Biochemist: What surface does the binder cover on this Mor transcription activator domain-containing protein from Arcobacteraceae?

Structural biologist: A mostly helical face, with aromatic and aliphatic side chains among charged ones. The binder, a 65-residue minibinder, lays two helices against it. Every structure and outcome here is computed, not measured.

Biochemist: The target sequence is: MCIRINTYELLVHELGEEIAFKVCETFAGIDLKIPKKAHKTYRIKEIVKRHLKLLQEEDRKTKFVKFFSAEMQLSKRVIYKIIQEVEDELRK

The starting binder, our first template, is: SNNKSKEELIQETVDETMIEIQSVAFALYVAGGKMSKREKEEYRKRLERALEIHRRRVEEIEKAQ

The two are predicted to dock like this:
């Protein structure tokens, strides 16, 4: 699996088809299994850390949860829980 | 210290590259319609760099194994 169709369409619309194809090609030709839940959780945690300031705003958090729930095929509740875990870890 | 399999190393590389790509995708999702051409070009260049780093790391892993 390379990238989700929503991510591909977004890259085409905003950045152009050439870079979107390169992203898809980089992963689509590799014999890699779909990431397990542990890898999805790790990715989301790292992305949350990069966006922590933005995620303080509820509108941004809602968009984040909606986008990554679809992107990672995880429930919105799971994504909210991961965000809370990162926030708790960093406040210590 | 190098007990990781080739597959584990490639998976870590994929994770790092996908983190970068998905971070860019989220930024575009939130504000893509409001970005200038210059801002979009910077994101495009950022993705190009991430893909090049990915290719080089995979090549290094393949050679070491």
């Amino acid at each position: 699996m390379c990238i989700r169709i929503n991510t591909y369409e977004l890259l085409v619309h905003e950045l152009g088809e050439e870079i979107a194809f390169k992203v898809c090609e980089t992963f689509a030709g590799i014999d890699l299994k779909i990431p397990k839940k542990a890898h999805k959780t790790y990715r989301i945690k790292e992305i949350v850390k990069r966006h922590l300031k933005l995620l303080q705003e509820e509108d941004r958090k809602t968009k984040f949860v909606k986008f990554f729930s679809a992107e990672m095929q995880l429930s919105k509740r799971v994504i909210y829980k991961i965000i809370q875990e990162v926030e708790d870890e960093l406040r210590k | 210290s190098n007990n990781k399999s080739k597959e584990e190393l490639i998976q870590e590389t994929v994770d790092e590259t996908m983190i970068e790509i998905q971070s860019v995708a989220f930024a575009l999702y939130v504000a893509g319609g409001k970005m200038s051409k210059r801002e979009k070009e910077e994101y495009r260049k950022r993705l190009e760099r991430a893909l090049e780093i990915h290719r080089r790391r995979v090549e290094e892993i393949e050679k070491a194994q």

What happens with binder mutations F to N at position 26 and Y to N at position 43?

Structural biologist: They are expected to hurt badly. Binder F26 lies against target H51, F64, F67 and F68, and binder Y43 against target L15. The variant has no reliable placement. Losing aromatic surface is a plausible cause, but the two mutations can't be separated.

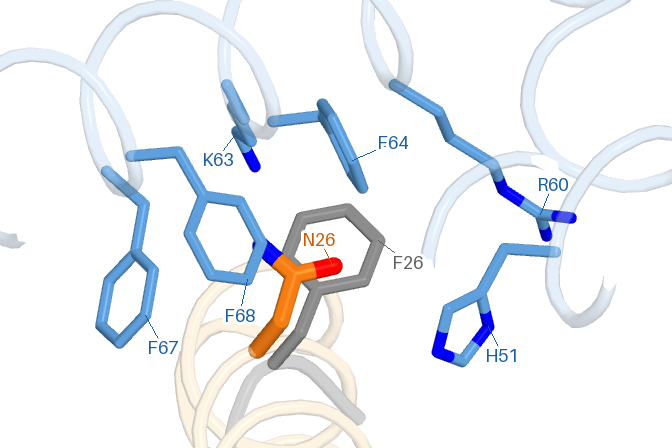
F to N at position 26 near target H51, F64, F67 and F68, with the old side chain gray, the new one orange and target residues blue. Throughout, dashed lines are the polar contacts of just the one model drawn; only those that persist from model to model count as bonds in the text.

Biochemist: And I to Y at position 19, with L to M at position 51?

Structural biologist: That scores below the template. Binder I19 rests on target Y42, R43, E46 and R50; tyrosine trades Y42 for I47. Methionine keeps the leucine's partners, target K22, V23 and T26. The ring may fit awkwardly, though either mutation could be responsible.

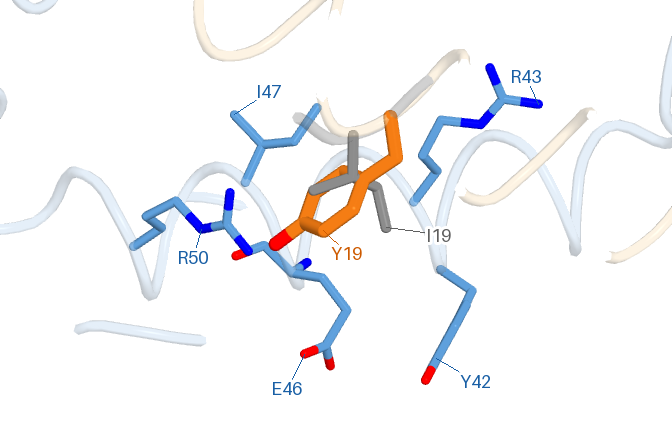
I to Y at position 19, beside target Y42, R43, E46, I47 and R50.

Biochemist: What about Q to V at position 22 and Y to Q at position 29?

Structural biologist: The pair comes out far behind in the prediction. Binder Q22 touches target F68 and hydrogen-bonds to E71, while binder Y29 covers target K63 and F67. With the variant's position uncertain, there are no new contacts to explain it.

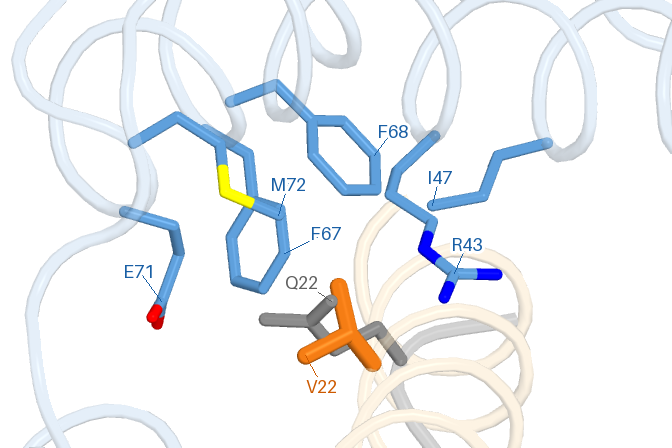
Q to V at position 22, near target F67, F68 and E71.

Biochemist: A to N at position 25?

Structural biologist: It scores about level with the template, which stays. Asparagine keeps the alanine's contact with target F67 and also reaches T7 and L11. There seems to be room, but a polar amide may gain little from greasy neighbours.

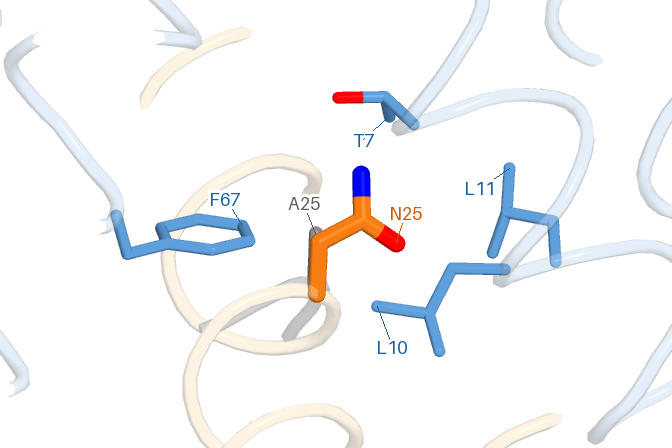
A to N at position 25, with target T7, L10, L11 and F67.

Biochemist: How does I to H at position 19 fare?

Structural biologist: It is less likely to bind, by the model, and no dependable arrangement emerges. Isoleucine can nestle against the carbon stems of target R43, E46 and R50, which a flat, polar ring may do less well.

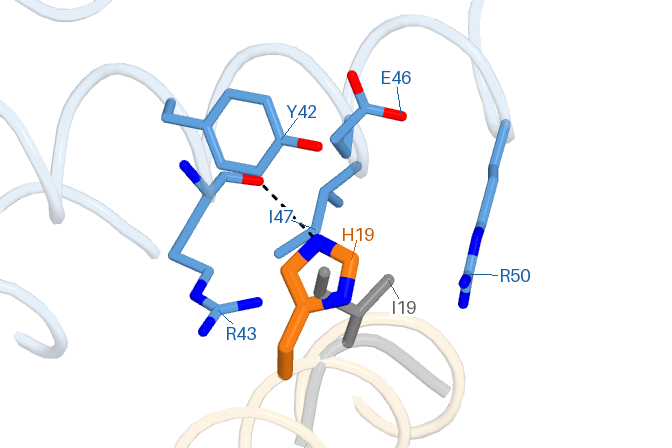
I to H at position 19, among target Y42, R43, E46 and R50.

Biochemist: M to P at position 18?

Structural biologist: The calculation strongly disfavors it. Binder M18 spans target I3, F27 and R43, whereas the variant can't be placed with confidence. Proline removes that long side chain and lacks the backbone NH a helix needs, so it probably harms both packing and shape.

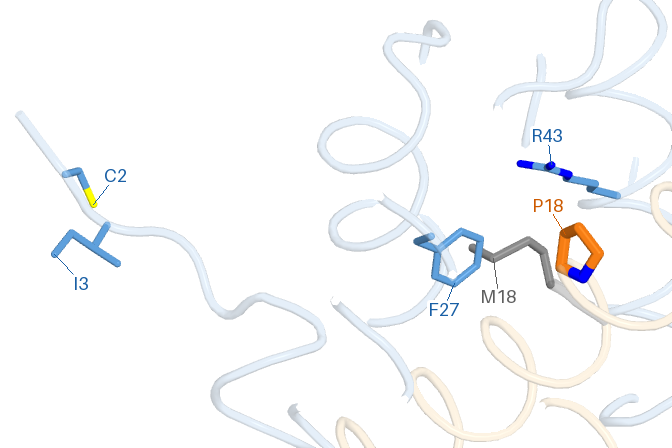
M to P at position 18, near target C2, I3, F27 and R43.

Biochemist: And Q to P at position 22?

Structural biologist: This scores below the template. Proline touches target I47 and F68 but loses the hydrogen bond to E71. Binder D15 also loses its salt bridge to target R43, and binder M18 and A25 each lose a partner, suggesting a disturbed first helix.

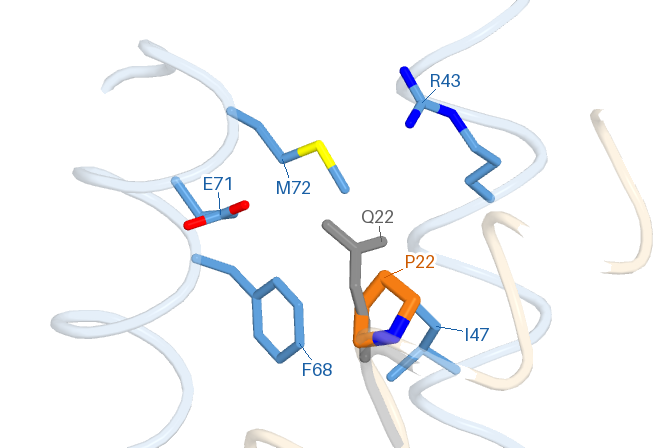
Q to P at position 22, beside target I47, F68 and E71.

Biochemist: Q to N at position 22?

Structural biologist: That is expected to help, and it becomes the template. Asparagine stays against target F68 without the E71 hydrogen bond, so that bond looks dispensable. Binder R44 gains contact with target L15. A shorter amide may seat the helix better, though the contacts don't establish why.

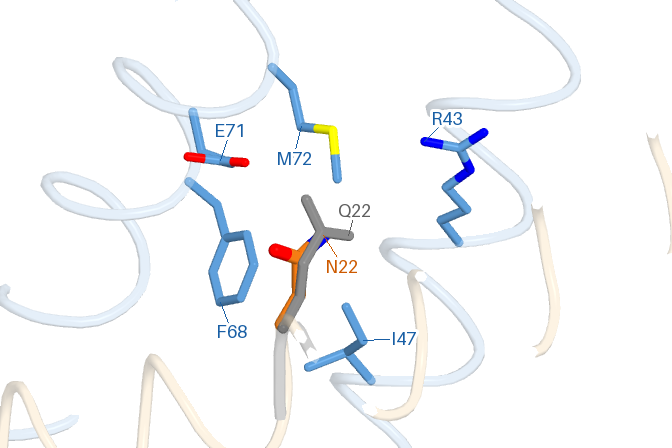
Q to N at position 22, with target R43, F68 and E71.

Biochemist: What does R to K at position 44 do?

Structural biologist: The prediction is essentially unchanged, so arginine stays. On the second helix, it touches target L15 and I19 and hydrogen-bonds to the L15 backbone. Lysine keeps only target I19, which suggests the L15 contacts matter little.

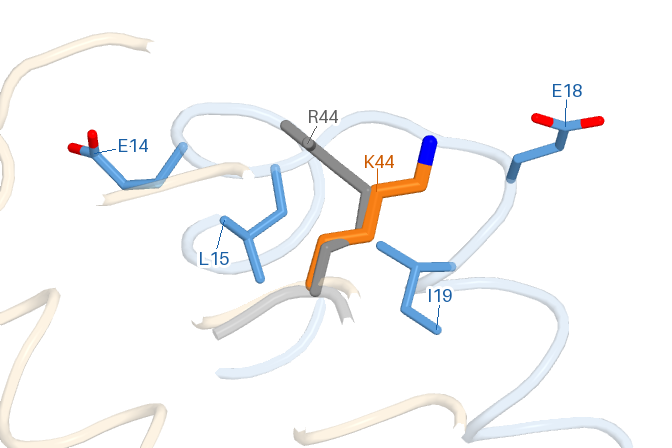
R to K at position 44, near target L15 and I19.

Biochemist: N to R at position 22?

Structural biologist: It comes out behind in the prediction. Beyond target F68, arginine reaches I47 and M72, forms a salt bridge with E71 and hydrogen-bonds to the C2 backbone. But it brings positive charge close to target R43, and binder D15 and E16 lose hydrogen bonds to target H39 and Y42. Repulsion and crowding may outweigh the gains.

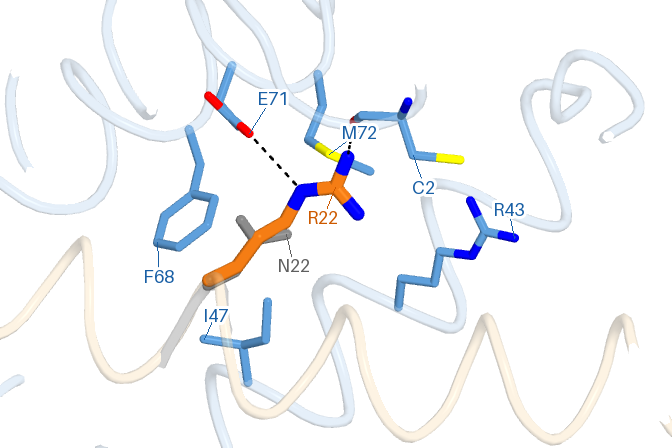
N to R at position 22, among target C2, R43, F68, E71 and M72.

Biochemist: V to L at position 30, plus L to V at position 51?

Structural biologist: The variant is much less likely to bind, by the model, and has no trustworthy placement. Binder V30 meets target R60 and K63, and binder L51 meets target K22, V23 and T26. Leucine could crowd the first site, or valine underfill the second.

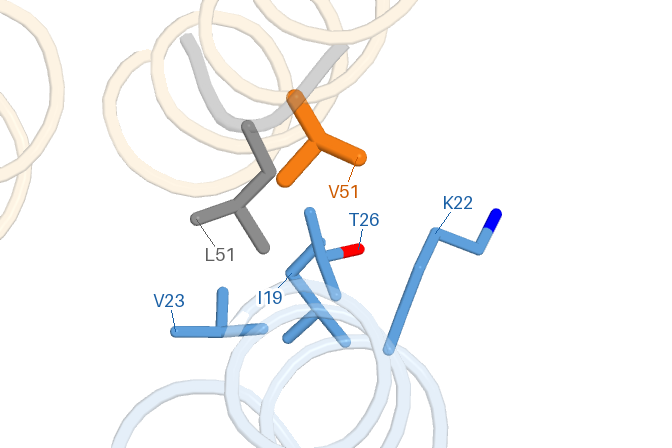
L to V at position 51, beside target I19, K22, V23 and T26.

Biochemist: F to L at position 26 with G to A at position 33?

Structural biologist: Together they score far below the template. Leucine keeps target H51, F64 and F68 and adds I47, but loses F67. Binder G33 only grazes target E14, and alanine makes no lasting contact. I suspect the missing ring, although replacing glycine could also strain the backbone.

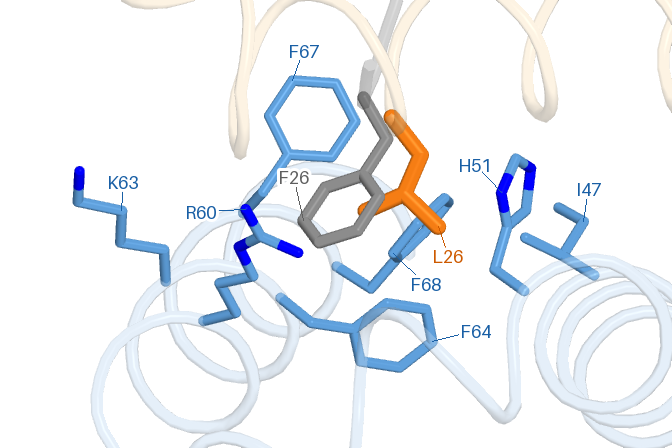
F to L at position 26, with target I47, H51, F64, F67 and F68.

Biochemist: I to D at position 19?

Structural biologist: It is expected to hurt a great deal. Aspartate forms a salt bridge with target R43 and touches I47, but gives up the isoleucine's contacts with Y42 and E46. Burying a charge near acidic E46 probably costs more than the bridge returns.

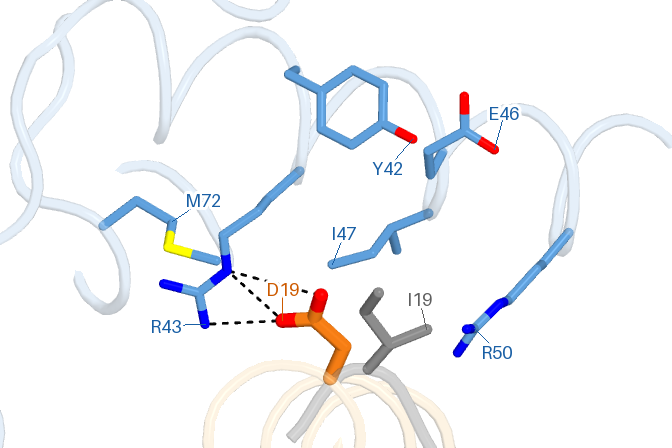
I to D at position 19, near target Y42, R43, E46 and I47.

Biochemist: And I to E at position 19?

Structural biologist: That also comes out far behind in the prediction. Glutamate makes the same contacts as aspartate, while binder D15 loses its own bridge to target R43. The two acids may compete, and extra length doesn't replace the nonpolar packing.

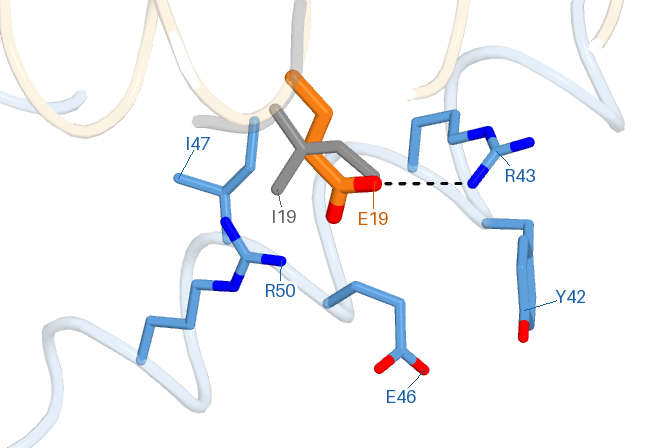
I to E at position 19, beside target Y42, R43, E46 and I47.

Biochemist: E to I at position 16, with I to Q at position 19?

Structural biologist: These are heavily disfavored by the calculation. Binder E16 hydrogen-bonds to target Y42, whereas isoleucine there finds no steady partner. Glutamine at position 19 retains only target E46. Both mutations shed contacts, so neither can take all the blame.

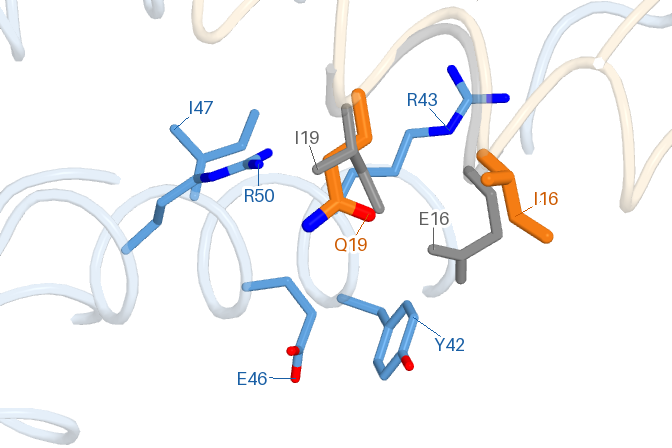
I to Q at position 19 and E to I at position 16, near target Y42, R43 and E46.

Biochemist: V to A at position 14 and D to K at position 15?

Structural biologist: The variant scores far below the template. Alanine keeps the valine's contact with target F27 but swaps L32 for I30. Lysine still touches target H39, yet loses the aspartate's hydrogen bond to it and salt bridge to R43. Reversed charge is a likely cause, though thinner packing may contribute.

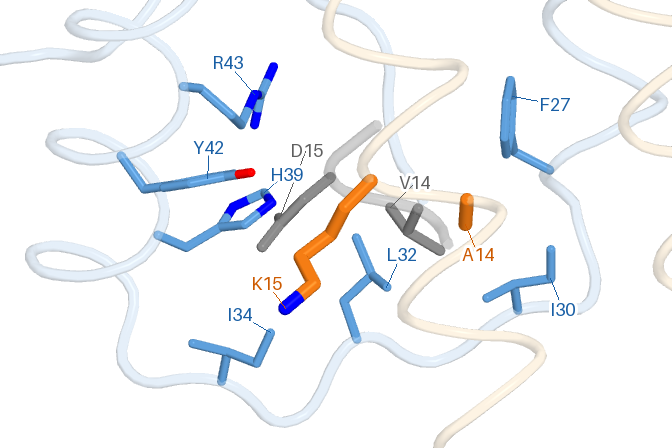
V to A at position 14 and D to K at position 15, with target F27, I30, L32, H39 and R43.

Biochemist: H to L at position 54?

Structural biologist: This is more likely to bind, by the model, and is carried forward. Histidine on the second helix touches target T26 and F27; leucine shifts to F27 and I30. An entirely nonpolar side chain probably suits that greasy pair better.

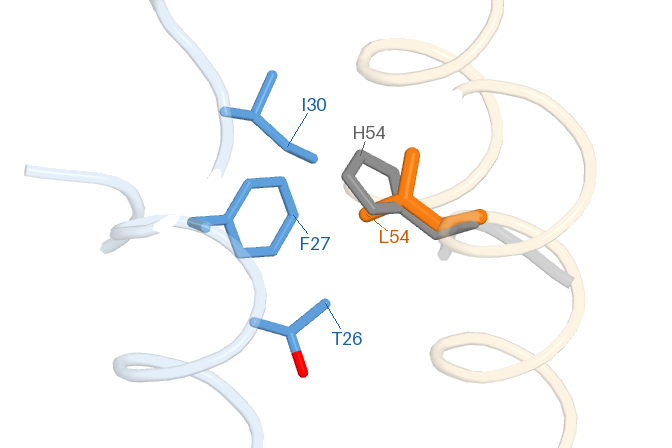
H to L at position 54, beside target T26, F27 and I30.

Biochemist: A to E at position 27 and A to D at position 31?

Structural biologist: They come out ahead in the prediction, and both join the template. Neither alanine holds a steady target contact. Glutamate now hydrogen-bonds to target H51, and aspartate forms a salt bridge with target R60. These acids seem to add partners without sacrificing a packing residue, though their separate shares are unknown.

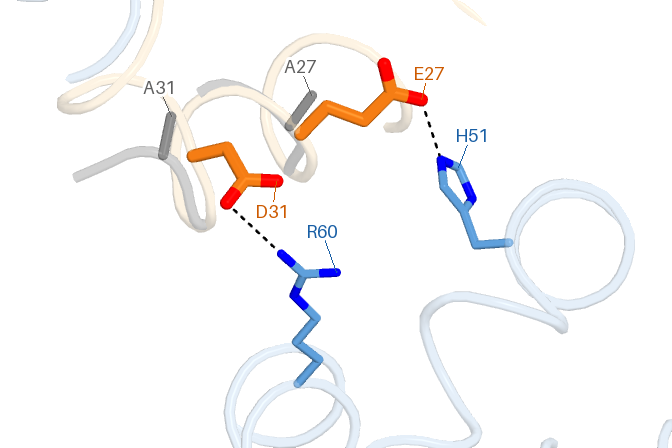
A to E at position 27 and A to D at position 31, with target H51 and R60.

Biochemist: I to A at position 21?

Structural biologist: That is expected to hurt, so isoleucine stays. It rests on target V23 and F27, while alanine merely brushes T7 and probably leaves a hollow.

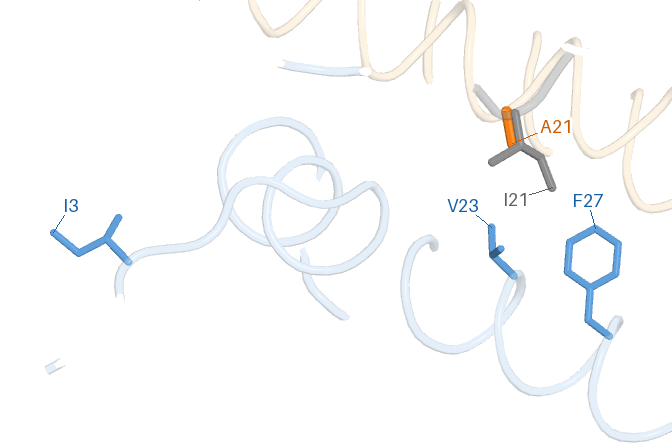
I to A at position 21, near target I3, V23 and F27.

Biochemist: Which design is best overall?

Structural biologist: The one with Q to N at position 22, A to E at position 27, A to D at position 31 and H to L at position 54. It scores far above the start, with a confidently predicted interface.

Its sequence is: SNNKSKEELIQETVDETMIEINSVAFELYVDGGKMSKREKEEYRKRLERALEILRRRVEEIEKAQ

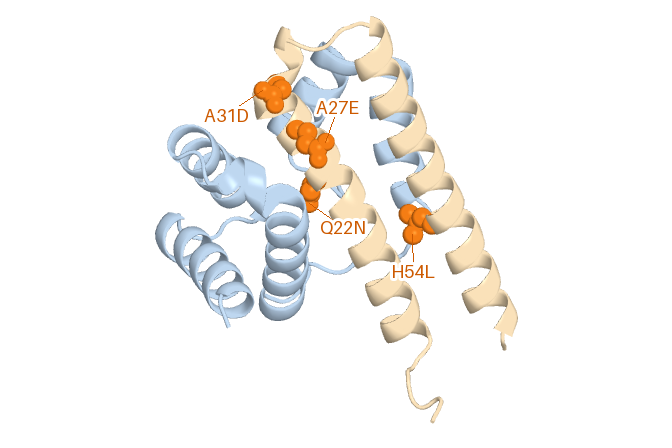
The whole final complex, with the target pale blue, the binder pale orange and side chains that differ from the start as orange spheres.

Biochemist: So what does this target want from a binder?

Structural biologist: The predictions favor nonpolar packing, with binder M18, I21 and L54 around target F27, and binder I19 against target Y42 and the stems of R43 and E46. They appear to favor an aromatic at binder position 26, facing target F64, F67 and F68, though it changes only in paired mutations. Position 22 does best with a short, neutral amide.

Around that packing, they favor acids facing suitable partners: binder D15 with target H39 and R43, binder E27 with target H51, and binder D31 with target R60, again on evidence from pairs. They disfavor proline within the first helix, polar or charged replacements for binder I19, arginine at position 22 and shrinking binder I21.